Client: The target is a MarR family transcriptional regulator from Alphaproteobacteria.

Target sequence: MDDPNAMTGSDAGSASIAGEMRCTCAALRRTARRMTQIYDDALKPTGLKLTQYSLLATLAQAGDPSITDLAERMMMDRTTLTRNLRPLQSAGWVRLGKGEDKRSRMVVLTAEGEWALESARPIWRQAEKSIREKLGPDGGRQLRRLLADTSDAIAMG

Starting binder: DDDDDDDDEERSEYIELYRQAYRKAERLLKSGSSGGGEEEFEAFLRELARKNPAWPVLISPLLRLFRRRRRAQ

Predicted starting complex, target first:
């Protein structure tokens, strides 16, 4: 009775508006959104959302990247990146400087921003541990493998 | 939407608590008081936490970071 193919026809044949919203891409985006909320909730006392934590962590790794380089690393367009940077700039955790190329704007993690990142990191680790526990032994590895395989398959098209 | 705006305001309040903690730590580290700075910093952090029930999770990380920076002096 546990034939994996026995469910395919019924699920596809009973497509409703809710079913169409569960297409492969929608399912992935919904799962990512749910995971992000767990990190955002855990990080709330730091004042950071997950994306902003990731921005600070990326800056600490990359040094003083250009806005273009940072956008590529974060897989964001420039408008989205600028919007996410504003609260960090207002907090004094990030500043924009001039690169050696006059047209380049580099993004600099300030000393206060380093403190913010390092004090938030244990909280982020707890959220990451919570996710790994929910996925169970090897679940995280299996998920990352499937996501990587999916990305490769889409790129080969 | 309205929920996102309220969430942004709450995070801004937490950022302000953090900025107060950072400035206090910076002053204590610059004064160079041996031993007394950590106890004063912890008391300050606990007073900040009294007014904001979610904020106590930052006390231990901030104290650990303060100790590390003091030793790196």
């Amino acid at each position: 009775m546990d034939d994996p193919n026995a469910m395919t026809g019924s699920d596809a044949g009973s497509a409703s508006i809710a079913g169409e919203m569960r297409c492969t891409c929608a399912a992935l985006r919904r799962t990512a959104r749910r995971m992000t909320q767990i990190y955002d909730d855990a990080l709330k006392p730091t004042g950071l959302k997950l994306t902003q934590y990731s921005l600070l962590a990326t800056l600490a790794q990359a040094g003083d990247p250009s806005i273009t380089d940072l956008a590529e690393r974060m897989m964001m367009d420039r408008t989205t990146l600028t919007r996410n940077l504003r609260p960090l700039q207002s907090a004094g955790w990030v500043r924009l400087g001039k690169g050696e190329d006059k047209r380049s704007r580099m993004v600099v993690l300030t000393a206060e921003g380093e403190w913010a990142l390092e004090s938030a990191r244990p909280i982020w680790r707890q959220a990451e541990k919570s996710i790994r526990e929910k996925l169970g032994p090897d679940g995280g590895r299996q998920l990352r493998r499937l996501l990587a395989d999916t990305s490769d398959a889409i790129a080969m098209g | 939407d309205d929920d996102d705006d309220d969430d942004d305001e709450e995070r801004s309040e937490y950022i302000e608590l953090y900025r107060q903690a950072y400035r206090k730590a910076e002053r204590l580290l610059k004064s160079g008081s041996s031993g007394g700075g950590e106890e004063e910093f912890e008391a300050f952090l606990r007073e900040l936490a009294r007014k904001n029930p979610a904020w106590p999770v930052l006390i231990s990380p901030l104290l650990r970071l303060f100790r590390r920076r003091r030793r790196a002096q």

Where is the site?

Consultant: It spans the target's helix and loop from D40 to K49, a patch around A91 and W93, and the helix from A111 to I123. The binder's first and third helices face it. All structures and binding outcomes here are computed, not measured.

Client: Classify Y14N with I15A, in the binder's first helix: enhancing, neutral or detrimental?

Consultant: Detrimental, by prediction. Y14 lies against target K44 and P45; asparagine keeps P45 and hydrogen-bonds to K44's backbone. Alanine retains I15's contact with target W93 but loses G47. Binder E10 also loses its salt bridge to K44.

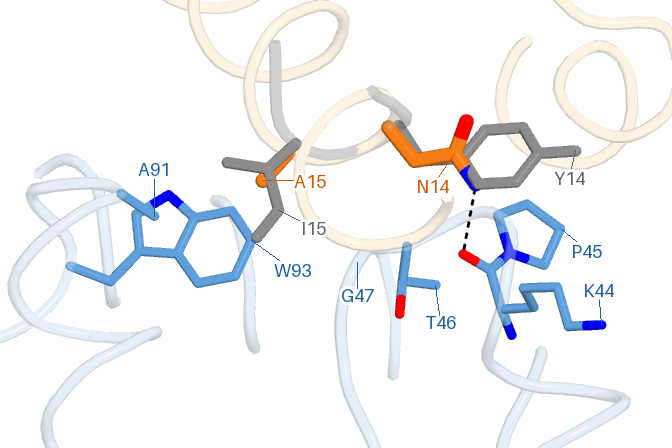
Y14N and I15A near target K44, P45, G47 and W93, with old side chains gray, new ones orange and target residues blue. Throughout, dashed lines are the polar contacts of just the one model drawn; the text goes by what most predictions agree on, which may be fewer bonds.

Client: Is I15A alone likely to be harmful?

Consultant: Yes, it is predicted to be. Alanine touches target A91 and W93 but leaves G47. In this background, isoleucine's larger nonpolar group may fill the space better.

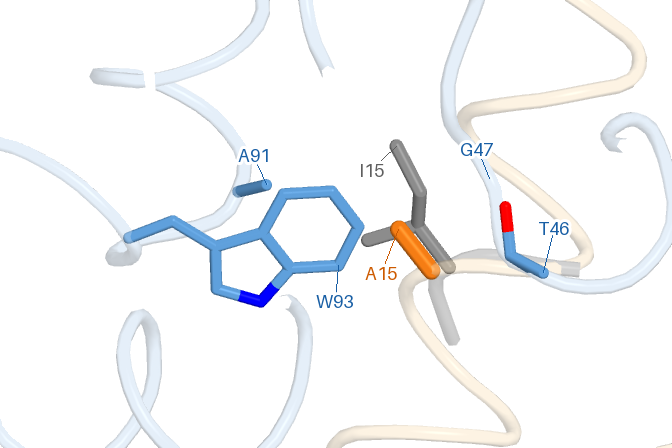
I15A beside target G47, A91 and W93.

Client: Would R11Y with R69L bind weaker or stronger than the running best, still the starting design?

Consultant: Much weaker, the prediction says. R11, in the first helix, hydrogen-bonds to the backbone of target D40 and L48; tyrosine turns to P87 and W93 instead. In the third helix, leucine keeps R69's contact with target W115 but cannot salt-bridge to E118. Either loss could matter.

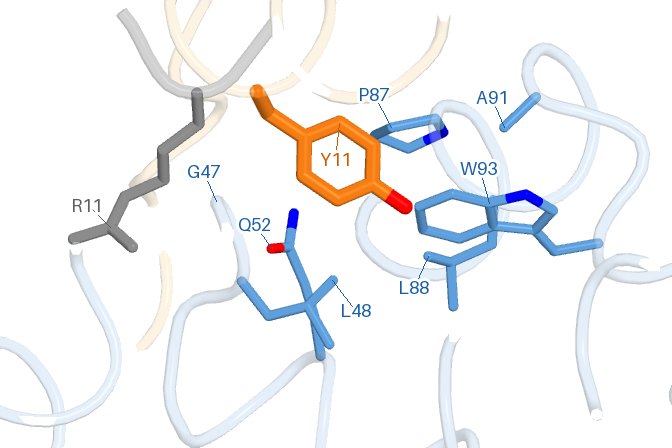
R11Y near target G47, L48, P87 and W93.

Client: Does R11N with L29S hurt the interaction?

Consultant: Yes, it is expected to hurt badly. Asparagine only grazes target G47 and Q52, apparently too short for arginine's backbone bonds. Serine gives up L29's faint contact with target W115.

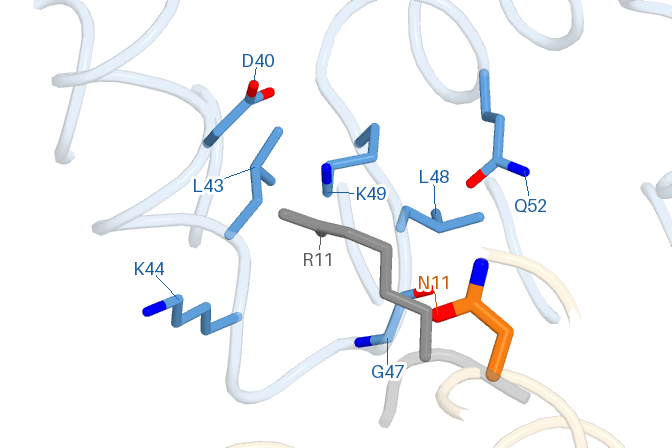
R11N near target D40, G47, L48 and Q52.

Client: Explain what D2S does to binding.

Consultant: It leaves predicted binding about unchanged. Near the binder's N-terminus, neither side chain holds a lasting contact with the target.

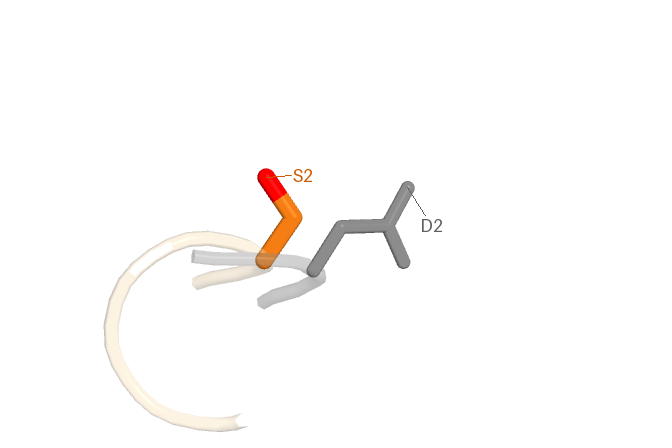
D2S, with no target residue close enough to draw.

Client: How would you classify R11L with R19V?

Consultant: Strongly detrimental in the model. Leucine cannot make R11's hydrogen bonds and moves to target P87 and W93. Valine, further along the first helix, loses R19's light contacts with target S90, A91 and E112.

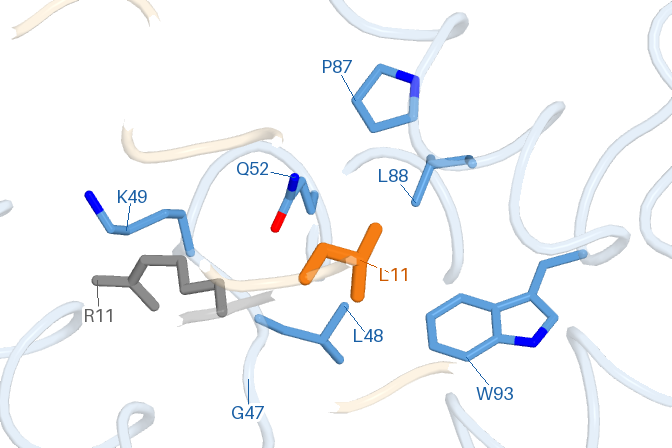
R11L near target G47, L48, P87 and W93.

Client: Is Y18T with R69L likely to be harmful?

Consultant: Yes, very, as predicted, and the binder shifts position. Y18, in the first helix, rests on target W93, W115 and A116 and bonds to the backbone of E112 and A116. Threonine only brushes that helix. R69L again removes the bridge to target E118, so the cause is ambiguous.

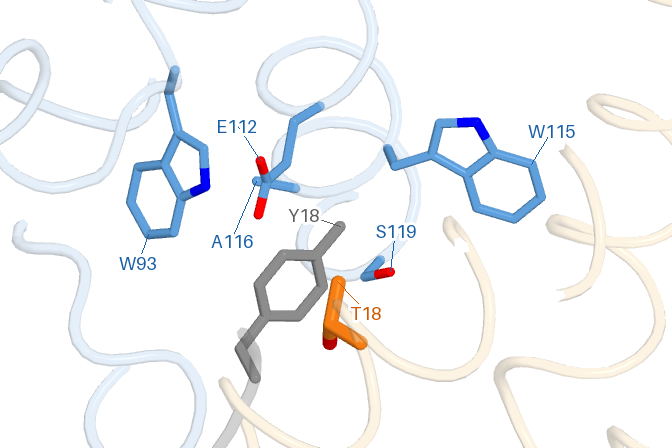
Y18T near target W93, E112, W115 and A116.

Client: Would P56Q bind weaker or stronger?

Consultant: Stronger, by prediction, so it becomes the running best. Neither residue contacts the target steadily. Removing proline may let the binder's third helix settle differently. Elsewhere, binder Y18 gains packing with target E112, and binder R19 bonds to target A91's backbone.

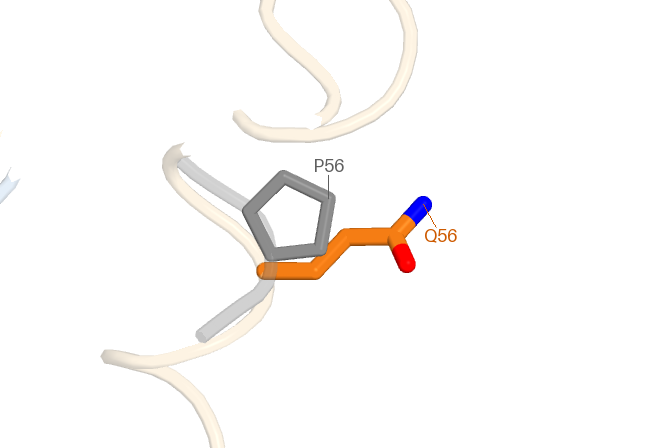
P56Q, with no target residue close enough to draw.

Client: Does adding R11Q with Y14L hurt the interaction?

Consultant: Yes, it is expected to. Glutamine hydrogen-bonds to target Q52 and G47's backbone, but gives up arginine's bonds to D40 and L48. Leucine keeps Y14's contact with target P45 and trades K44 for G47. The new contacts apparently fall short of the old.

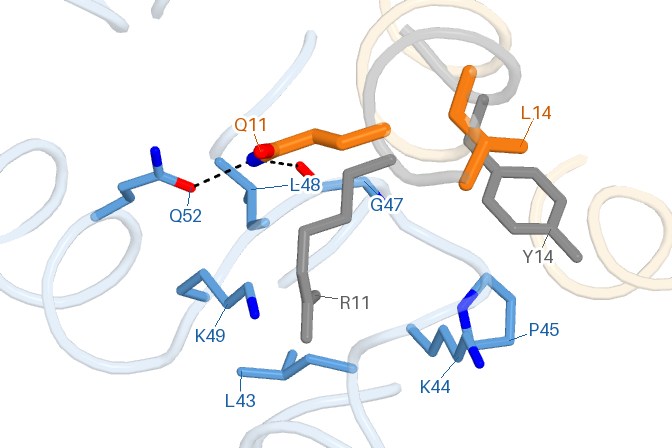
R11Q and Y14L near target K44, P45, G47 and Q52.

Client: What does V57L do to binding?

Consultant: Predicted binding holds about level. V57, in the third helix, touches target P45 and I123, while leucine touches only I123. Either nonpolar side chain seems adequate.

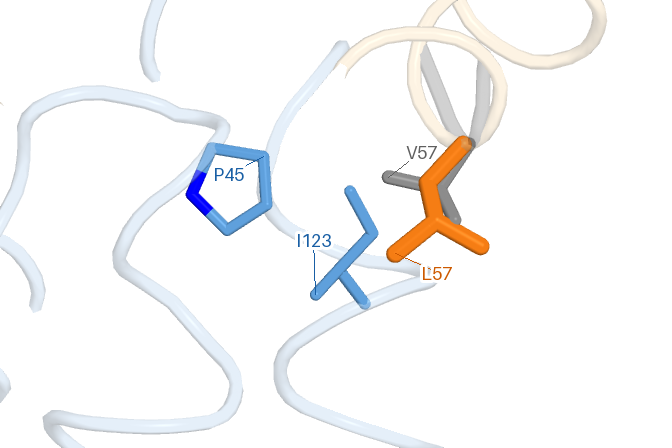
V57L beside target P45 and I123.

Client: Is Y14N with L65V enhancing, neutral or detrimental?

Consultant: Neutral in the model. Asparagine again bonds to target K44's backbone and keeps P45. In the third helix, valine preserves L65's packing against target W115, E118 and S119. Binder R68 and R69 gain bridges to E118, which could offset a loss.

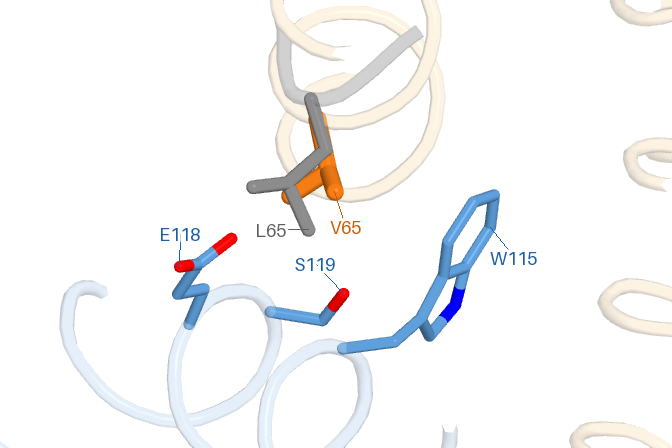
L65V beside target W115, E118 and S119.

Client: Is R11N with R19E likely to be harmful?

Consultant: Yes, the predicted harm is large. Asparagine again loses R11's backbone bonds. Glutamate drops R19's bond to target A91 and puts negative charge near target E112, probably repelling it. Binder D7 and E10 also lose their bridges to target K44.

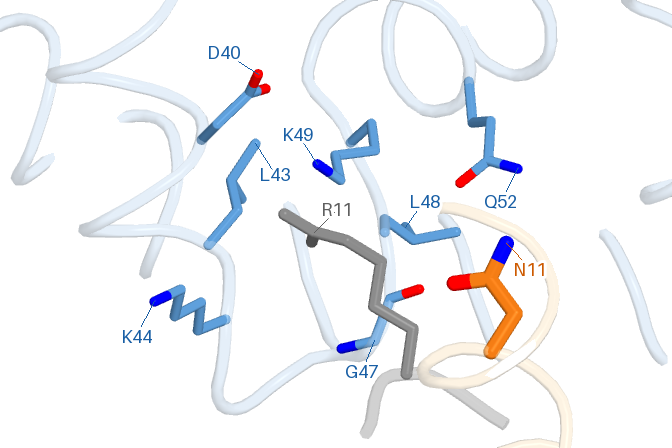
R11N near target D40, K44, G47 and L48.

Client: Would Y18S with L62F bind weaker or stronger?

Consultant: Stronger, the prediction says, and both edits join P56Q in the running best. Serine sheds Y18's bonds and packing, just grazing target W93. In the third helix, phenylalanine keeps L62's contacts with target W115 and S119, and binder R19 gains a bridge to target E112. The larger ring may compensate for the lost tyrosine, but neither edit is tested alone.

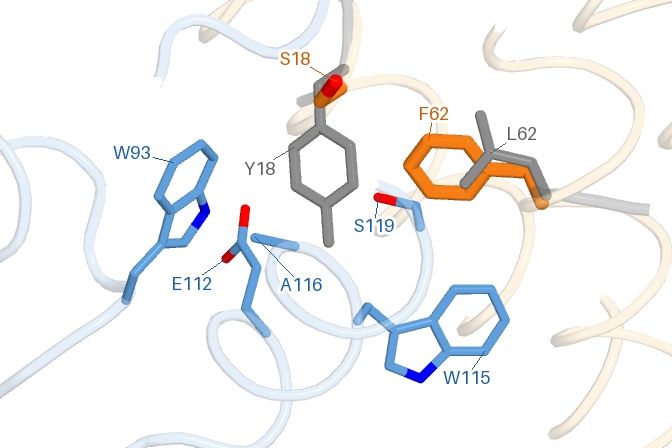
Y18S and L62F near target W93, E112, W115 and S119.

Client: Does I15A with G37N hurt the interaction?

Consultant: No, it is expected to stay about the same. Alanine keeps target W93 and loses G47, while position 37, in the binder's second helix, has no lasting target contact either way. The contacts don't explain why I15A is tolerated here but not earlier.

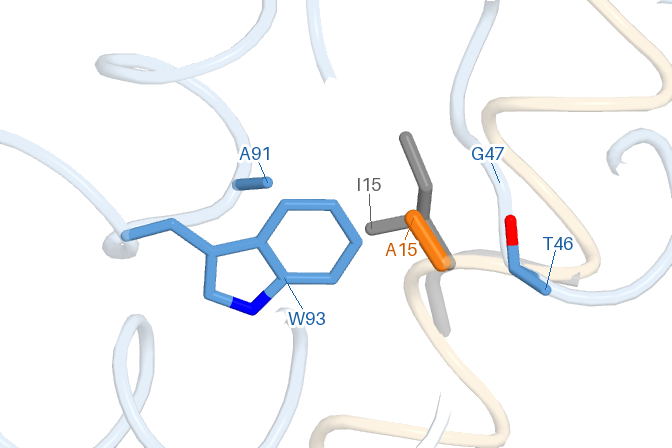
I15A beside target G47, A91 and W93.

Client: Explain what R11K with R19Y does.

Consultant: It severely impairs predicted binding, leaving no reliable pose to read. The edits remove the arginines that bond to target D40, L48 and A91 and bridge to E112. Lysine's positive charge is not enough to preserve this variant's fit.

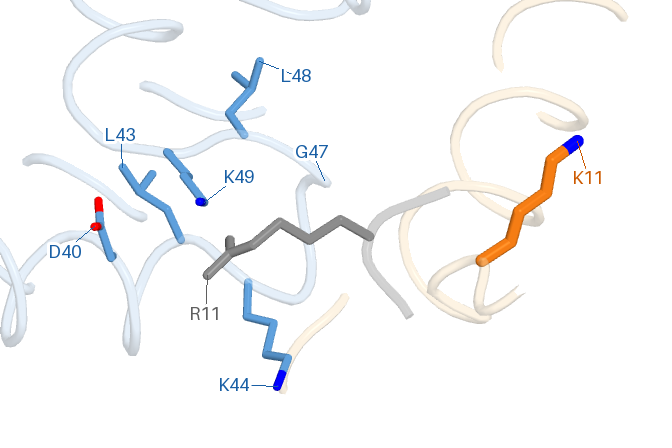
R11K, with the variant laid onto the earlier design's pose, near target D40, K44 and L48.

Client: How would you classify R19I with L29I?

Consultant: Strongly detrimental, by prediction. R19's links to target A91 and E112 disappear, as does L29's packing on target W115. Neither isoleucine holds a contact, the binder moves, and its R11 loses both backbone bonds.

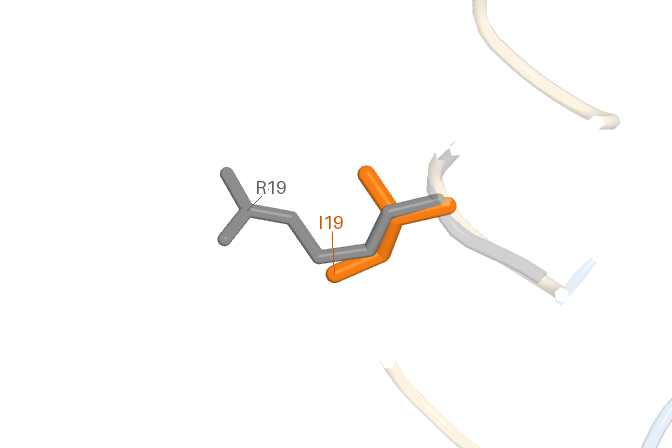
R19I, with the old binder laid onto the new pose and no target residue close enough to draw.

Client: Is Y22N likely to be harmful?

Consultant: Yes, severely in the model, with no trustworthy pose emerging. Y22, in the first helix, covers target A111, E112 and W115. Small, polar asparagine probably cannot replace that broad aromatic surface.

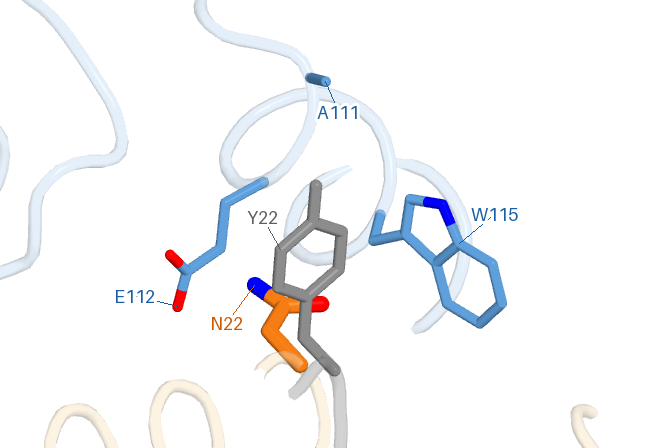
Y22N, with the variant laid onto the earlier design's pose, near target A111, E112 and W115.

Client: Would E26R with L58M bind weaker or stronger?

Consultant: Neither; they are predicted roughly equal. Binder position 26 stays off the target with either charge. In the third helix, flexible methionine keeps L58's contacts with target P45, T46 and S119 and adds I123, without evident benefit.

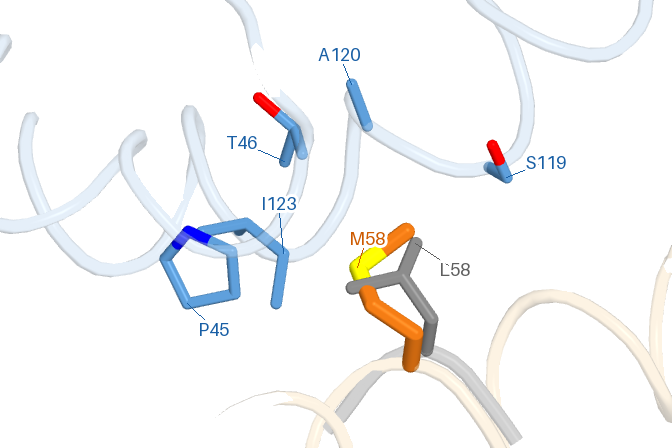
L58M near target P45, T46, S119 and I123.

Client: Does Y14F with R19Q hurt the interaction?

Consultant: Yes, it is expected to hurt badly. The binder repositions, taking residue 14 from target K44 and P45 to S119 and I123. Glutamine keeps none of R19's contacts. Since Y14N can be tolerated, losing the arginine is the likelier cause, though that isn't isolated.

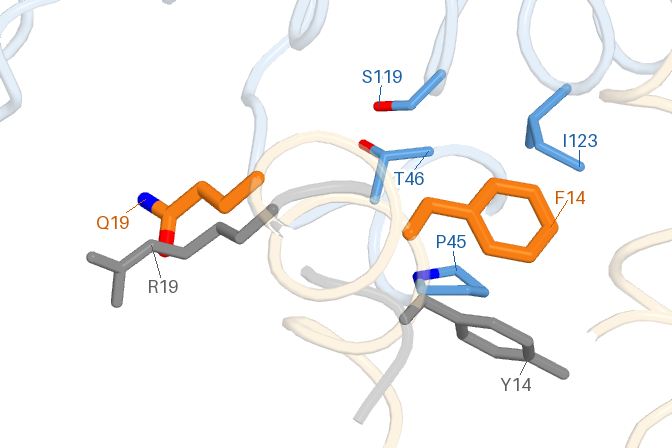
Y14F and R19Q, with the old binder laid onto the new pose, near target P45, T46, S119 and I123.

Client: Which design comes out best overall?

Consultant: The one carrying P56Q, Y18S and L62F. It is predicted to bind better than the start, with a confidently modelled interface.

Final sequence: DDDDDDDDEERSEYIELSRQAYRKAERLLKSGSSGGGEEEFEAFLRELARKNPAWQVLISPFLRLFRRRRRAQ

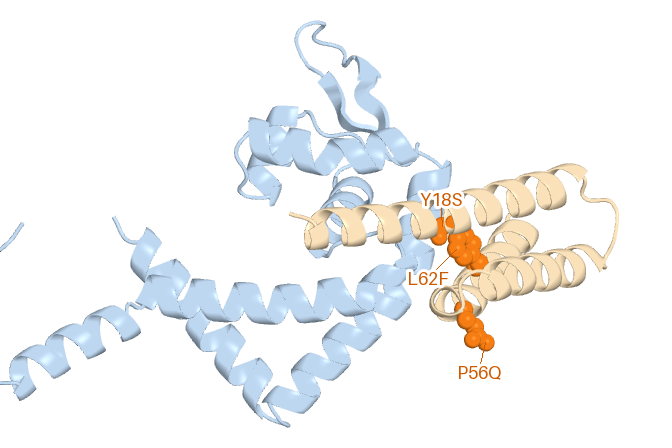
The final complex, target pale blue and binder pale orange, with side chains that differ from the start as orange spheres.

Client: What does this target want from a binder?

Consultant: The predictions favor arginine at binder position 11, reaching the backbone of target D40 and L48, and at 19, reaching A91 and E112. Every variant replacing either fares worse, although always with a second edit. Acidic binder residues 7 and 10 complement target K44.

They also favor covering target W115, with tyrosine at binder position 22, nonpolar residues at 62 and 65, and arginine at 69 beside the target's glutamates. Glutamine is preferred to proline at 56, and serine at 18 works when paired with phenylalanine at 62. Positions 57 and 58 accept other nonpolar side chains, while isoleucine is the safer choice at 15.

The changes to avoid, on these predictions, are replacing the arginines at 11 and 19, placing an acid near target E112, and swapping the ring at 22 for a small polar group.